The part of the target that the binder covers is a sheet of strands edged by short loops, where lysines, arginines and an aspartate sit among small hydrophobic side chains. The target is a bacterial polymer-forming cytoskeletal protein, and the binder is an antibody Fv with two chains, VH and VL. Every structure and every binding effect described here is computed, not observed in an experiment.

Target sequence: MEGTIQTSQDLSIEKTGTVKADIKAASVTVSGALVGNVDSKGVVSITKTGRMVGDVKASRIIIQSGAQYKGSVITNASSAGKKSQQISRKPASVSKTKR
Starting design: VH: QVQLQQSGPGLVKPSGTLSLTCAVSGASIYSGYRNSWVRQSPGRGLEWIGGINIEGPTYYSPSLKSRVTMSVDQPKNQFSLHLTSVTAADTAVYYCARMNYISSYWGQGTLVTVSS VL: DIQLTQSPSSLSVSVGDRVTITCRASQAAFLALAWYQQKPGKAPKLLLYAVDTLDSGVPSRFSGSGSGTDFTLTISSLQPEDFATYYCQHTDGVRFFGGGTKVEIK

Structure prediction before any mutation:
């Protein structure tokens, strides 16, 4: 089992806090350090002291000036509309364009 | 327990397509993990090929991206690698792996030899 | 993309030695750096993630440190089961591995 924090409530990581886990929560505020993915029903906010490495699934992400963030953001609230039962992906070739 | 079981042919003809499949048990492939492929030529280091995240971006090794296709079969809980136009240089042990920022799970490895 | 340079490429050491392996990133890697151990014929095993956090079941003689572009794996007192090849990996975007460091018995 992976390290996972799961709550129905809002989660806040204080300036002095460090969390290295995947998070599922109603909302997440990062003022300290976070390494891990976030699945939030609402907002993910990285404050000016926040440092985060992780992929974010949320309705909105707010990154304040001074925050450090590395990772991918997925803001679609419904995964069913994005998914098929089989997905195939191919990168653009150099001869076509870099897209 | 999460387990990754690889399958696919161990011998591929030059100019052909290398195709491997990774079956996942104990977890859904629909998650925050990058369903990834890594290879290792005999006596060499690890080379990351690419990773597909169902809900996020897909990343490819720049040196291989013109020849790589990756796919996910969600009903079968499997993900696959296709590498086209293979040469002897593509002979390697191929690993599937499910990776995020705090964990990884690996398949057993498959030696694929490119030879007539 | 972030490329990783490991040094040394190999070490010849004895049981009980302190082992230090370095990994230099072409750009700041932040907290997105992991270390793997690989033994012959086996898949790589995650040792550390997020620079300095031990994966479950990894002995405390392993430690990680570093920031910015310079990272270090340390084995405080080498044990017989620690003879292996060690790799650093950037864990965001394109997940390049370092070239590896083979730790061999002297």
């Amino acid at each position: 089992m992976e390290g996972t924090i799961q709550t129905s409530q809002d989660l806040s990581i204080e300036k002095t806090g460090t969390v290295k886990a995947d998070i599922k929560a109603a909302s997440v505020t990062v003022s300290g350090a976070l390494v891990g993915n976030v699945d939030s029903k609402g907002v993910v906010s990285i404050t000016k002291t926040g440092r985060m490495v992780g992929d974010v699934k949320a309705s909105r992400i707010i990154i304040q000036s001074g925050a450090q963030y590395k990772g991918s953001v997925i803001t679609n609230a419904s995964s069913a509309g994005k998914k098929s039962q089989q997905i195939s992906r191919k990168p653009a070739s150099v001869s076509k364009t870099k897209r | 327990q999460v387990q990754l079981q690889q399958s696919g042919p161990g011998l591929v003809k030059p100019s052909g397509t290398l195709s491997l499949t990774c079956a996942v048990s104990g977890a859904s492939i629909y998650s925050g993990y990058r369903n990834s492929w890594v290879r290792q030529s005999p006596g060499r280091g690890l080379e990351w090929i690419g990773g597909i995240n169902i809900e996020g971006p897909t990343y490819y090794s720049p040196s291989l991206k013109s020849r790589v296709t990756m796919s996910v079969d969600q009903p079968k809980n499997q993900f696959s690698l296709h590498l086209t136009s293979v040469t002897a240089a593509d002979t390697a042990v191929y690993y599937c792996a499910r990776m995020n920022y705090i964990s990884s799970y690996w398949g057993q490895g498959t030696l694929v030899t490119v030879s007539s | 993309d972030i490329q990783l340079t490991q040094s040394p490429s190999s070490l010849s050491v004895s049981v009980g030695d302190r082992v230090t392996i370095t990994c230099r990133a072409s750009q700041a890697a932040f907290l997105a750096l992991a270390w793997y151990q690989q033994k012959p014929g086996k898949a790589p095993k995650l040792l550390l993630y997020a620079v300095d956090t031990l994966d479950s079941g990894v002995p405390s003689r392993f430690s990680g440190s570093g920031s910015g572009t310079d990272f270090t794996l340390t084995i405080s007192s080498l044990q017989p089961e620690d003879f292996a090849t060690y790799y650093c990996q950037h864990t965001d975007g394109v997940r390049f591995f370092g070239g590896g460091t083979k730790v061999e018995i002297k």

Residues are numbered sequentially along each chain. In the starting design, VH lies over target Asp55, Lys57, Ser72 and the stretch around Arg89, while VL covers Lys20, Val35, Val53 and Lys70. Two salt bridges help frame the site: VH Arg34 with target Asp55, and VL Asp52 with target Lys20. Each candidate below applies its edits to the current lead, which at first is this starting design.

The first candidate combines VH R34G/Y60L with VL T53V. It comes out far behind in the prediction, and the current lead stays. In the lead, Arg34 in CDR-H1 forms the salt bridge with target Asp55, Tyr60 in CDR-H2 hydrogen-bonds to the backbone of Arg89 and Lys90 and packs against Lys90 and Pro91, and Thr53 in CDR-L2 hydrogen-bonds to Lys20. The model finds no settled pose for the candidate, so its new contacts cannot be read. A likely factor is that glycine, leucine and valine have no side-chain group for these polar contacts, but the three edits cannot be separated.

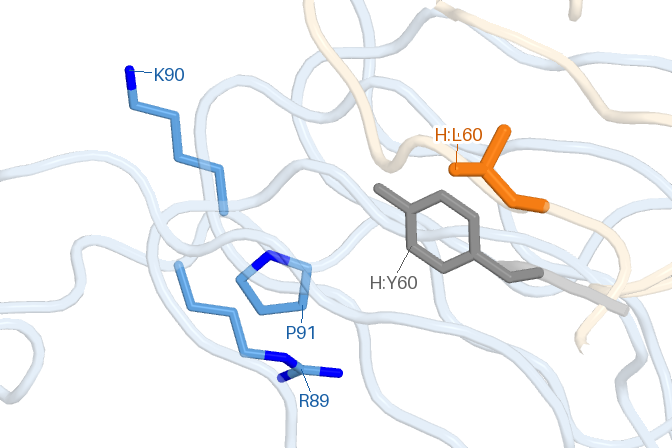
Close-up of VH Y60L near target Arg89, Lys90 and Pro91, with the old side chain in gray, the new one in orange and the target's residues in blue. The close-ups each come from a single predicted structure, whose polar contacts are dashed; only those that persist from model to model count as bonds in the text.

Next come VH Y60N and VL Y49W. The calculation strongly disfavors the pair, so the lead is unchanged. Tyr60 is the same CDR-H2 residue as before, and framework Tyr49 of VL only grazes target Lys20. Again no reliable pose emerges. Asparagine is polar but lacks tyrosine's ring, which may cost the packing on Lys90 and Pro91; the part played by the tryptophan is unknown.

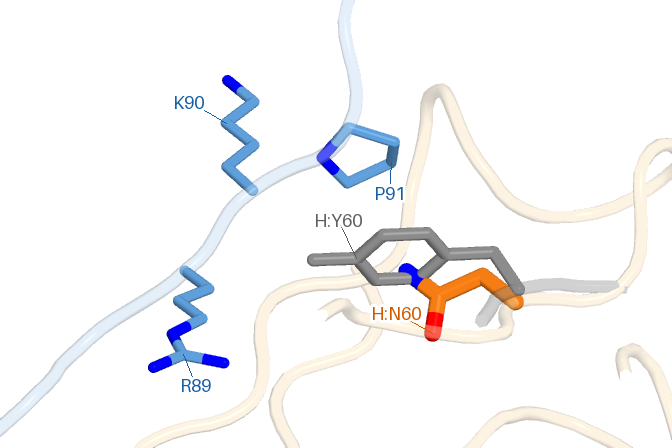
Close-up of VH Y60N, laid onto the earlier design's pose, with target Arg89, Lys90 and Pro91.

Another candidate carries VH I54W/I102F. Predicted affinity decreases sharply, and the lead is kept. Ile54 in CDR-H2 meets target Arg89 through its backbone, while Ile102 in CDR-H3 packs on Ala21, Asp22 and Val35. Both edits put a bulky aromatic in place of a mid-sized aliphatic. Crowding is a plausible cause, but without a dependable pose it stays a guess.

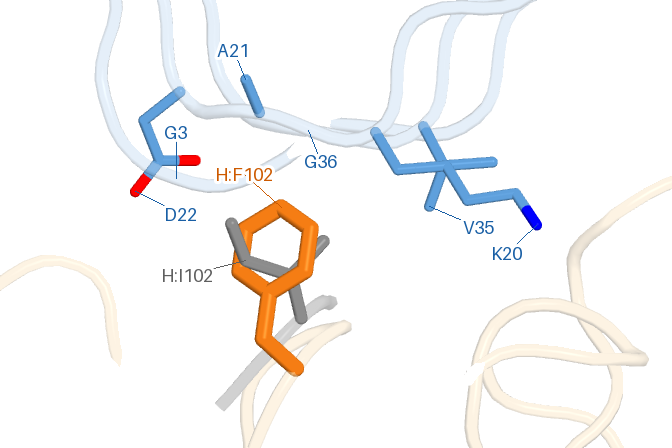
Close-up of VH I102F with target Gly3, Lys20, Ala21, Asp22, Val35 and Gly36.

The following candidate is VH G32E/I52V/Y60D. It is predicted to diminish binding, by a clear margin, and the lead holds. Gly32 in CDR-H1 starts with a backbone hydrogen bond to target Asn37; Glu32 packs on Asn37 instead and brings its negative charge close to Asp55, which is probably unfavorable. Val52 loses the packing of Ile52 on Arg89, and Asp60 keeps none of Tyr60's contacts. Nearby backbone hydrogen bonds to Arg89 also go, so the loss cannot be pinned on one edit.

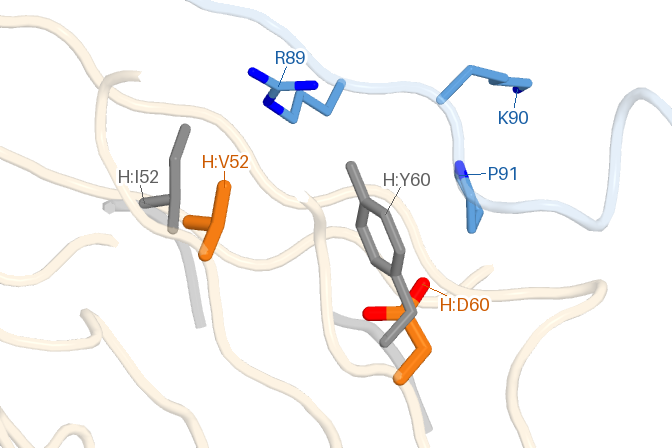
Close-up of VH Y60D and I52V with target Arg89, Lys90 and Pro91.

Now take VH N35W/G56F with VL T91V. This candidate comes out ahead in the prediction and becomes the current lead. Gly56 in CDR-H2 offers only a backbone hydrogen bond to target Arg89. Phe56 packs across Asp55, Val56, Lys57, Ser72, Val73 and Ile74, a patch where a large hydrophobic ring plausibly finds good cover. Position 35 in CDR-H1 has no steady target contact before or after, and Val91 in CDR-L3 only skims Val53. The pose moves, and some contacts with Arg89 are given up. Phe56 has the most visible new contacts, though the gain belongs to the set.

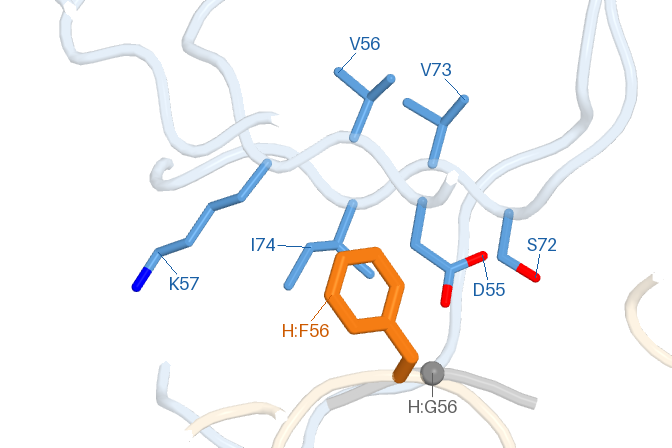
Close-up of VH G56F with target Asp55, Val56, Lys57, Ser72, Val73 and Ile74.

On this new lead, a candidate tries VL F30Y/D92E. The calculation sees essentially no change, and the lead remains. Phe30 in CDR-L1 packs on target Arg51, Val53, Gln68 and Lys70; Tyr30 keeps only Gln68 and Lys70. In CDR-L3, Glu92 stays on Lys70 and also reaches Gly71. Both edits are conservative, one keeping an aromatic ring and the other a negative charge, which may be why the prediction hardly moves.

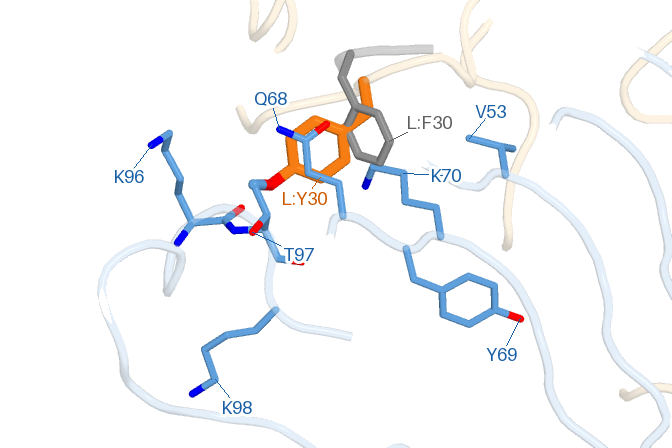
Close-up of VL F30Y with target Val53, Gln68, Tyr69, Lys70, Lys96, Thr97 and Lys98.

The next set is VH G32A/Y59F with VL F30L. It too is predicted to bind about as well as the lead, which is retained. Ala32, like Gly32, makes only slight contact with Asn37. Phe59 in CDR-H2 cannot make Tyr59's hydrogen bond to Ser72, because it has no hydroxyl. Leu30 still packs on Val53, Gln68 and Lys70, losing only Arg51. A hydrophobic side chain at VL 30 seems enough to hold most of that patch.

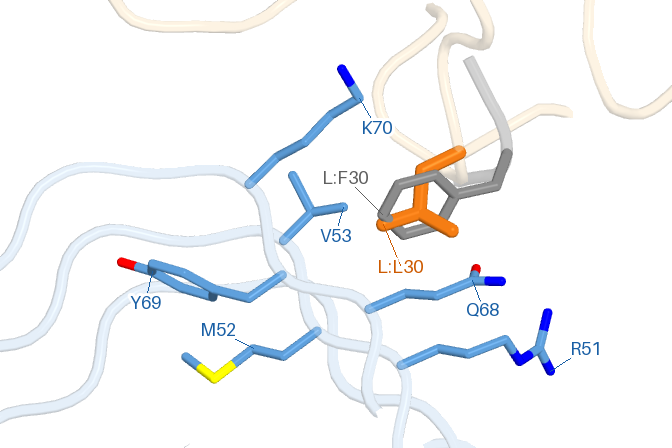
Close-up of VL F30L with target Arg51, Met52, Val53, Gln68, Tyr69 and Lys70.

A further candidate pairs VH F56I with VL Y49W. The result is a large predicted loss, and the lead stands. Ile56 keeps Asp55, Ser72 and Ile74 but drops Val56, Lys57 and Val73, in keeping with a smaller side chain that has no ring. Trp49 holds Lys20 and adds Val35, so its contacts alone give no reason for a loss. The two effects are not isolated.

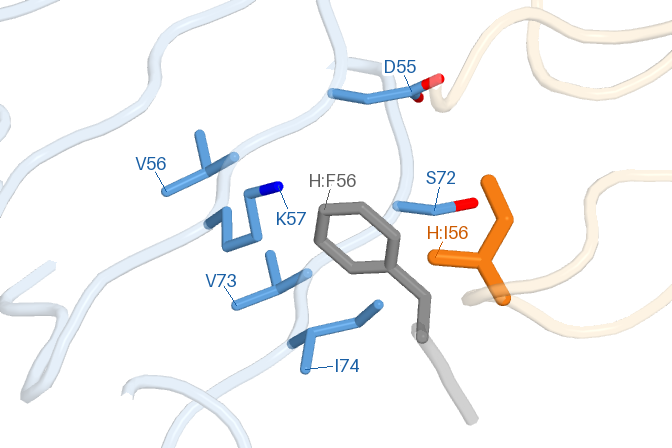
Close-up of VH F56I with target Asp55, Val56, Lys57, Ser72, Val73 and Ile74.

VH Y33H and VL G93V come next. Together they are predicted to boost binding by a wide margin, and this candidate becomes the current lead. Tyr33 in CDR-H1 has only a faint touch on target Asp22, and His33 has no steady contact. In CDR-L3, Gly93 touches nothing, whereas Val93 packs on Gly71 and Ser72; a small hydrophobic side chain appears to suit this spot. As the pose shifts, VH Asn53 hydrogen-bonds to Asp55 and Tyr59 packs on Ser72. The contacts point toward Val93, but no variant separates the two edits.

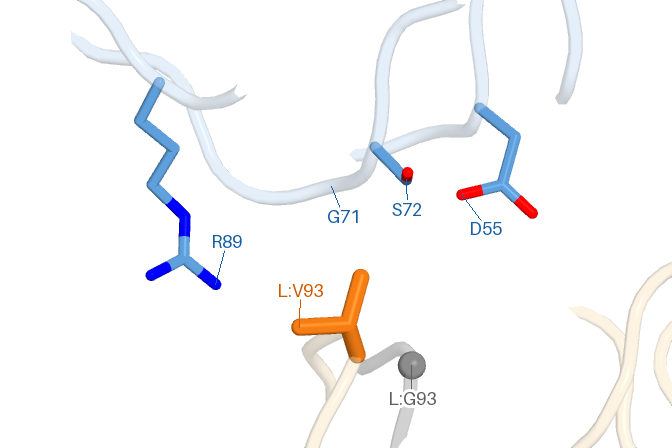
Close-up of VL G93V with target Asp55, Gly71, Ser72 and Arg89.

From this lead, a candidate takes VH N53K with VL T53W/D92W. It falls plainly behind in the prediction, and the lead is kept. Lys53 of VH gains a salt bridge with Asp55, and Trp53 of VL still packs on Lys20 but without Thr53's hydrogen bond. VL Asp92 in the lead packs on Lys70, hydrogen-bonds to the backbone of Gly71 and forms a salt bridge with Arg89; Trp92 keeps only the packing. Losing the negative charge beside Arg89 may outweigh the new salt bridge.

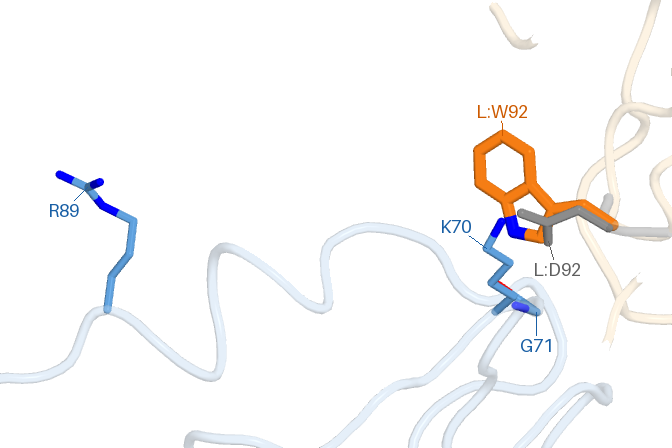
Close-up of VL D92W with target Lys70, Gly71 and Arg89.

Another candidate brings VH Y59T/Y101H and VL D92E. It is strongly disfavored by the calculation, leaving the lead in place. Thr59 loses touch with Ser72. Tyr101 in CDR-H3 packs on Asn37, Val53, Gly54 and Asp55 and hydrogen-bonds to Asp55; His101 keeps only Val53 and Gly54. Glu92 is still acidic, but it pairs with Lys70 rather than Arg89. Histidine's smaller ring probably covers less here, although three edits share the result.

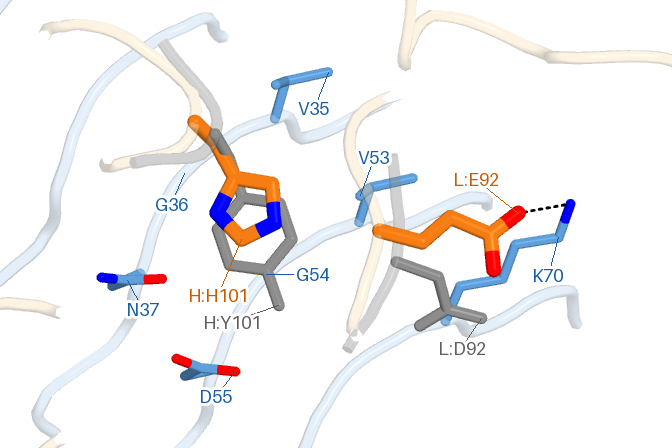
Close-up of VH Y101H and VL D92E with target Val35, Gly36, Asn37, Val53, Gly54, Asp55 and Lys70.

Consider VH I102V with VL H90E/V93Y. Predicted affinity decreases, clearly though not drastically, and the lead survives. Val102 gives up Gly3 and picks up Lys20 while staying on Ala21 and Val35. Glu90 in CDR-L3 trades His90's hydrogen bond and packing on Lys70 for a salt bridge with it. Tyr93 holds Gly71 but loses Ser72, perhaps because it is too bulky for the spot that valine fills.

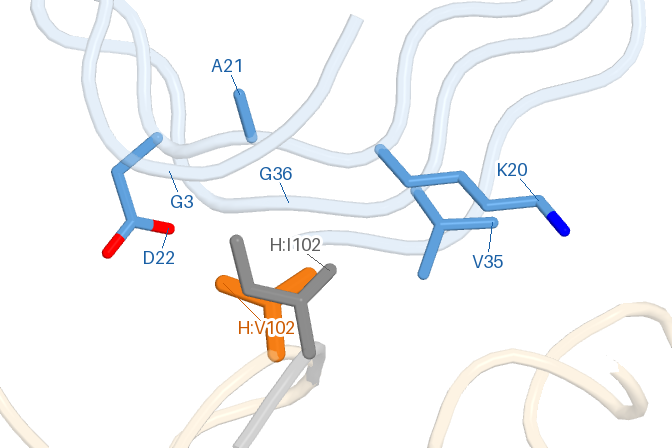
Close-up of VH I102V with target Gly3, Lys20, Ala21, Asp22, Val35 and Gly36.

The candidate VL F30S/A50D follows. The prediction is a steep loss, so the lead does not change. Ser30 has no steady contact where Phe30 packs on Arg51, Val53, Gln68, Tyr69 and Lys70; a small polar side chain likely cannot cover that patch. Asp50 in CDR-L2 keeps Ala50's packing and adds a salt bridge with Lys20, yet the candidate as a whole still falls.

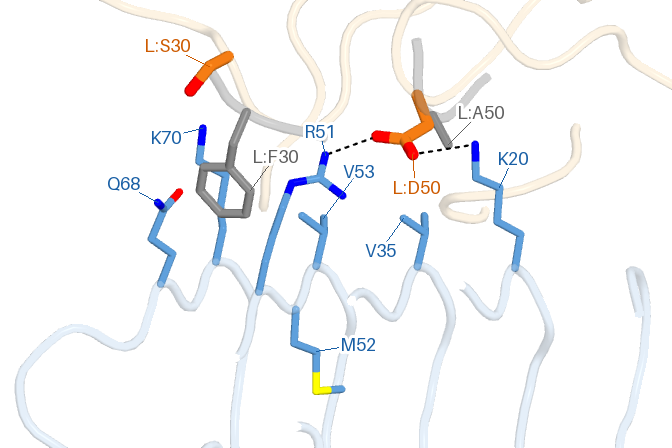
Close-up of VL F30S and A50D with target Lys20, Val35, Arg51, Met52, Val53, Gln68 and Lys70.

VL T53A/V91S is a quieter pair. Its predicted binding is on a par with the lead, which carries on. Ala53 loses the hydrogen bond to Lys20 but still packs on it, and Ser91 barely meets Val53, much as Val91 does. With Asp52 still in the sequence to offer Lys20 a negative charge, the threonine's hydrogen bond may be dispensable.

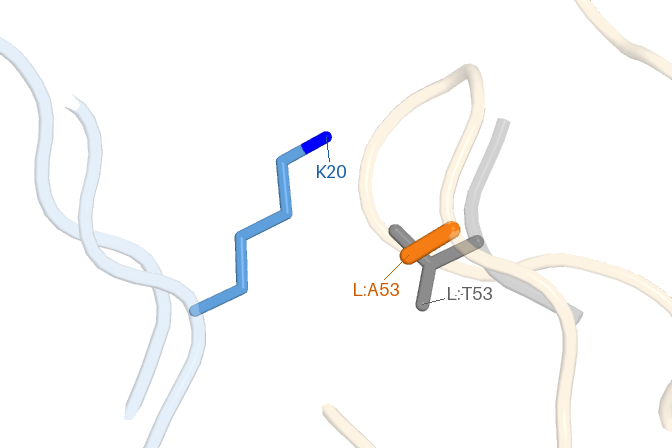
Close-up of VL T53A with target Lys20.

Next is VH Y101W with VL D92V. The calculation puts it far behind, and the lead is unchanged. Trp101 packs on Gly36, Val53, Gly54 and Asp55, but its hydrogen bond goes to Asn37 instead of Asp55. Val92 still packs on Lys70 but, being uncharged, cannot form the salt bridge with Arg89. Either change could contribute.

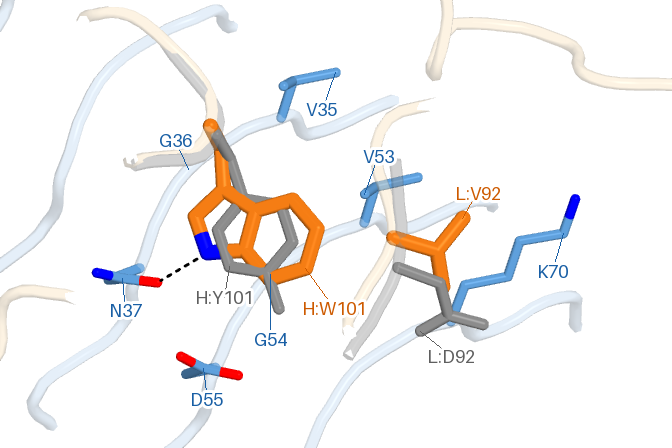
Close-up of VH Y101W and VL D92V with target Val35, Gly36, Asn37, Val53, Gly54, Asp55 and Lys70.

A candidate with VL L31F/V93L enlarges two hydrophobic side chains. A heavy predicted loss follows, and the lead stays. Phe31 in CDR-L1 keeps Leu31's packing on Ala33, Val35 and Arg51 and adds Leu34, Met52 and Val53, while Leu93 touches the same Gly71 and Ser72 as valine. Contacts near Phe30 and Ile102 thin out, but the listed contacts do not really explain so large a drop.

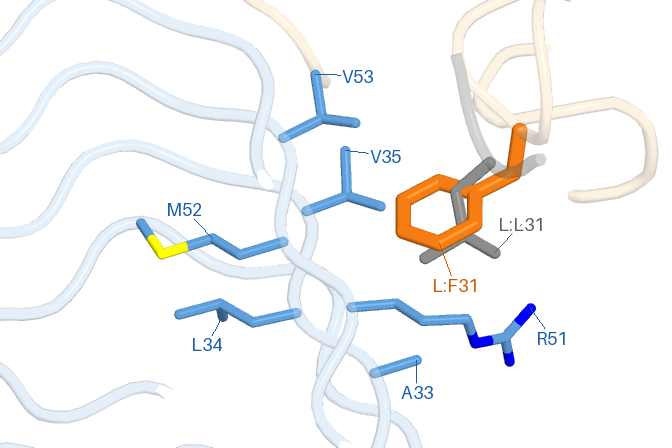
Close-up of VL L31F with target Ala33, Leu34, Val35, Arg51, Met52 and Val53.

Then there is VH R34L with VL F30H/D92S. It is predicted to bind much more weakly, and the lead is retained. Leu34 has no steady contact and no charge to offer Asp55. His30 meets only Gln68, and Ser92 merely brushes Lys70 and Gly71. Two salt bridges disappear, to Asp55 and to Arg89, which is a reasonable though unisolated explanation.

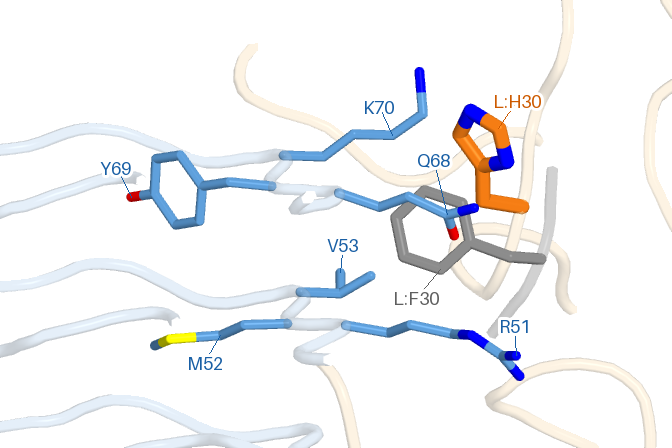
Close-up of VL F30H with target Arg51, Met52, Val53, Gln68, Tyr69 and Lys70.

The overall best is therefore the lead that arose from VH Y33H with VL G93V, built on VH N35W/G56F and VL T91V. The calculation favors it by a wide margin over the starting design.

Final design: VH: QVQLQQSGPGLVKPSGTLSLTCAVSGASIYSGHRWSWVRQSPGRGLEWIGGINIEFPTYYSPSLKSRVTMSVDQPKNQFSLHLTSVTAADTAVYYCARMNYISSYWGQGTLVTVSS VL: DIQLTQSPSSLSVSVGDRVTITCRASQAAFLALAWYQQKPGKAPKLLLYAVDTLDSGVPSRFSGSGSGTDFTLTISSLQPEDFATYYCQHVDVVRFFGGGTKVEIK

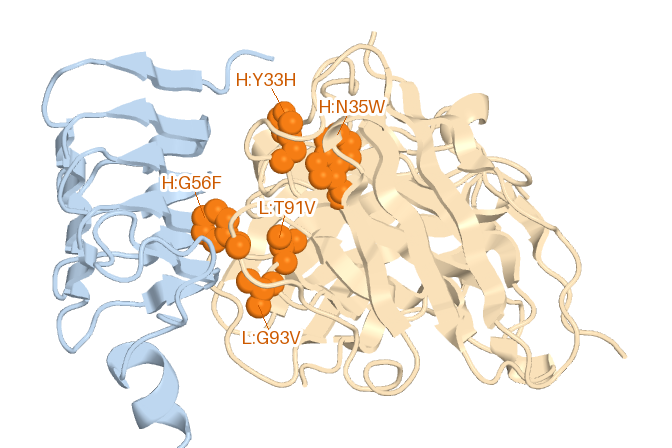
The whole final complex, with the target in pale blue, the binder in pale orange and the side chains that differ from the start shown as orange spheres.

What does this target want from a binder? The predictions favor charges that answer its own. VH 34 appears to need a positive side chain for Asp55, since both glycine and leucine there sit in candidates that fall far behind. VL 92 is best kept as aspartate, facing Arg89 and Lys70: in the final pose, uncharged replacements all accompany losses, and even glutamate changes partner. VL Asp52, never edited, supplies the charge for Lys20.

The predictions also favor hydrophobic cover of matched size. Phenylalanine at VH 56 spreads over the strand patch from Asp55 to Ile74, and isoleucine covers less of it. VL 30 tolerates phenylalanine, tyrosine or leucine, but serine and histidine appear only in losing sets. Valine suits VL 93, with leucine and tyrosine both in candidates that lose ground. Isoleucine at VH 102 and leucine at VL 31 are also better left alone on this evidence, as is tyrosine at VH 101, which combines packing with a hydrogen bond to Asp55.

Some positions are more forgiving. VL 53 accepts alanine, and VH 59 accepts phenylalanine in the pose where it was tried. VH Tyr60 matters in the starting pose, where every replacement accompanies a loss, but it is not among the listed contacts of the final design. The things to avoid are negative charge near Asp55, lost charge opposite Arg89, and added bulk where a smaller side chain already fits. Because nearly every candidate mixes edits, these are leanings drawn from predictions, and single-edit variants would be the way to test them.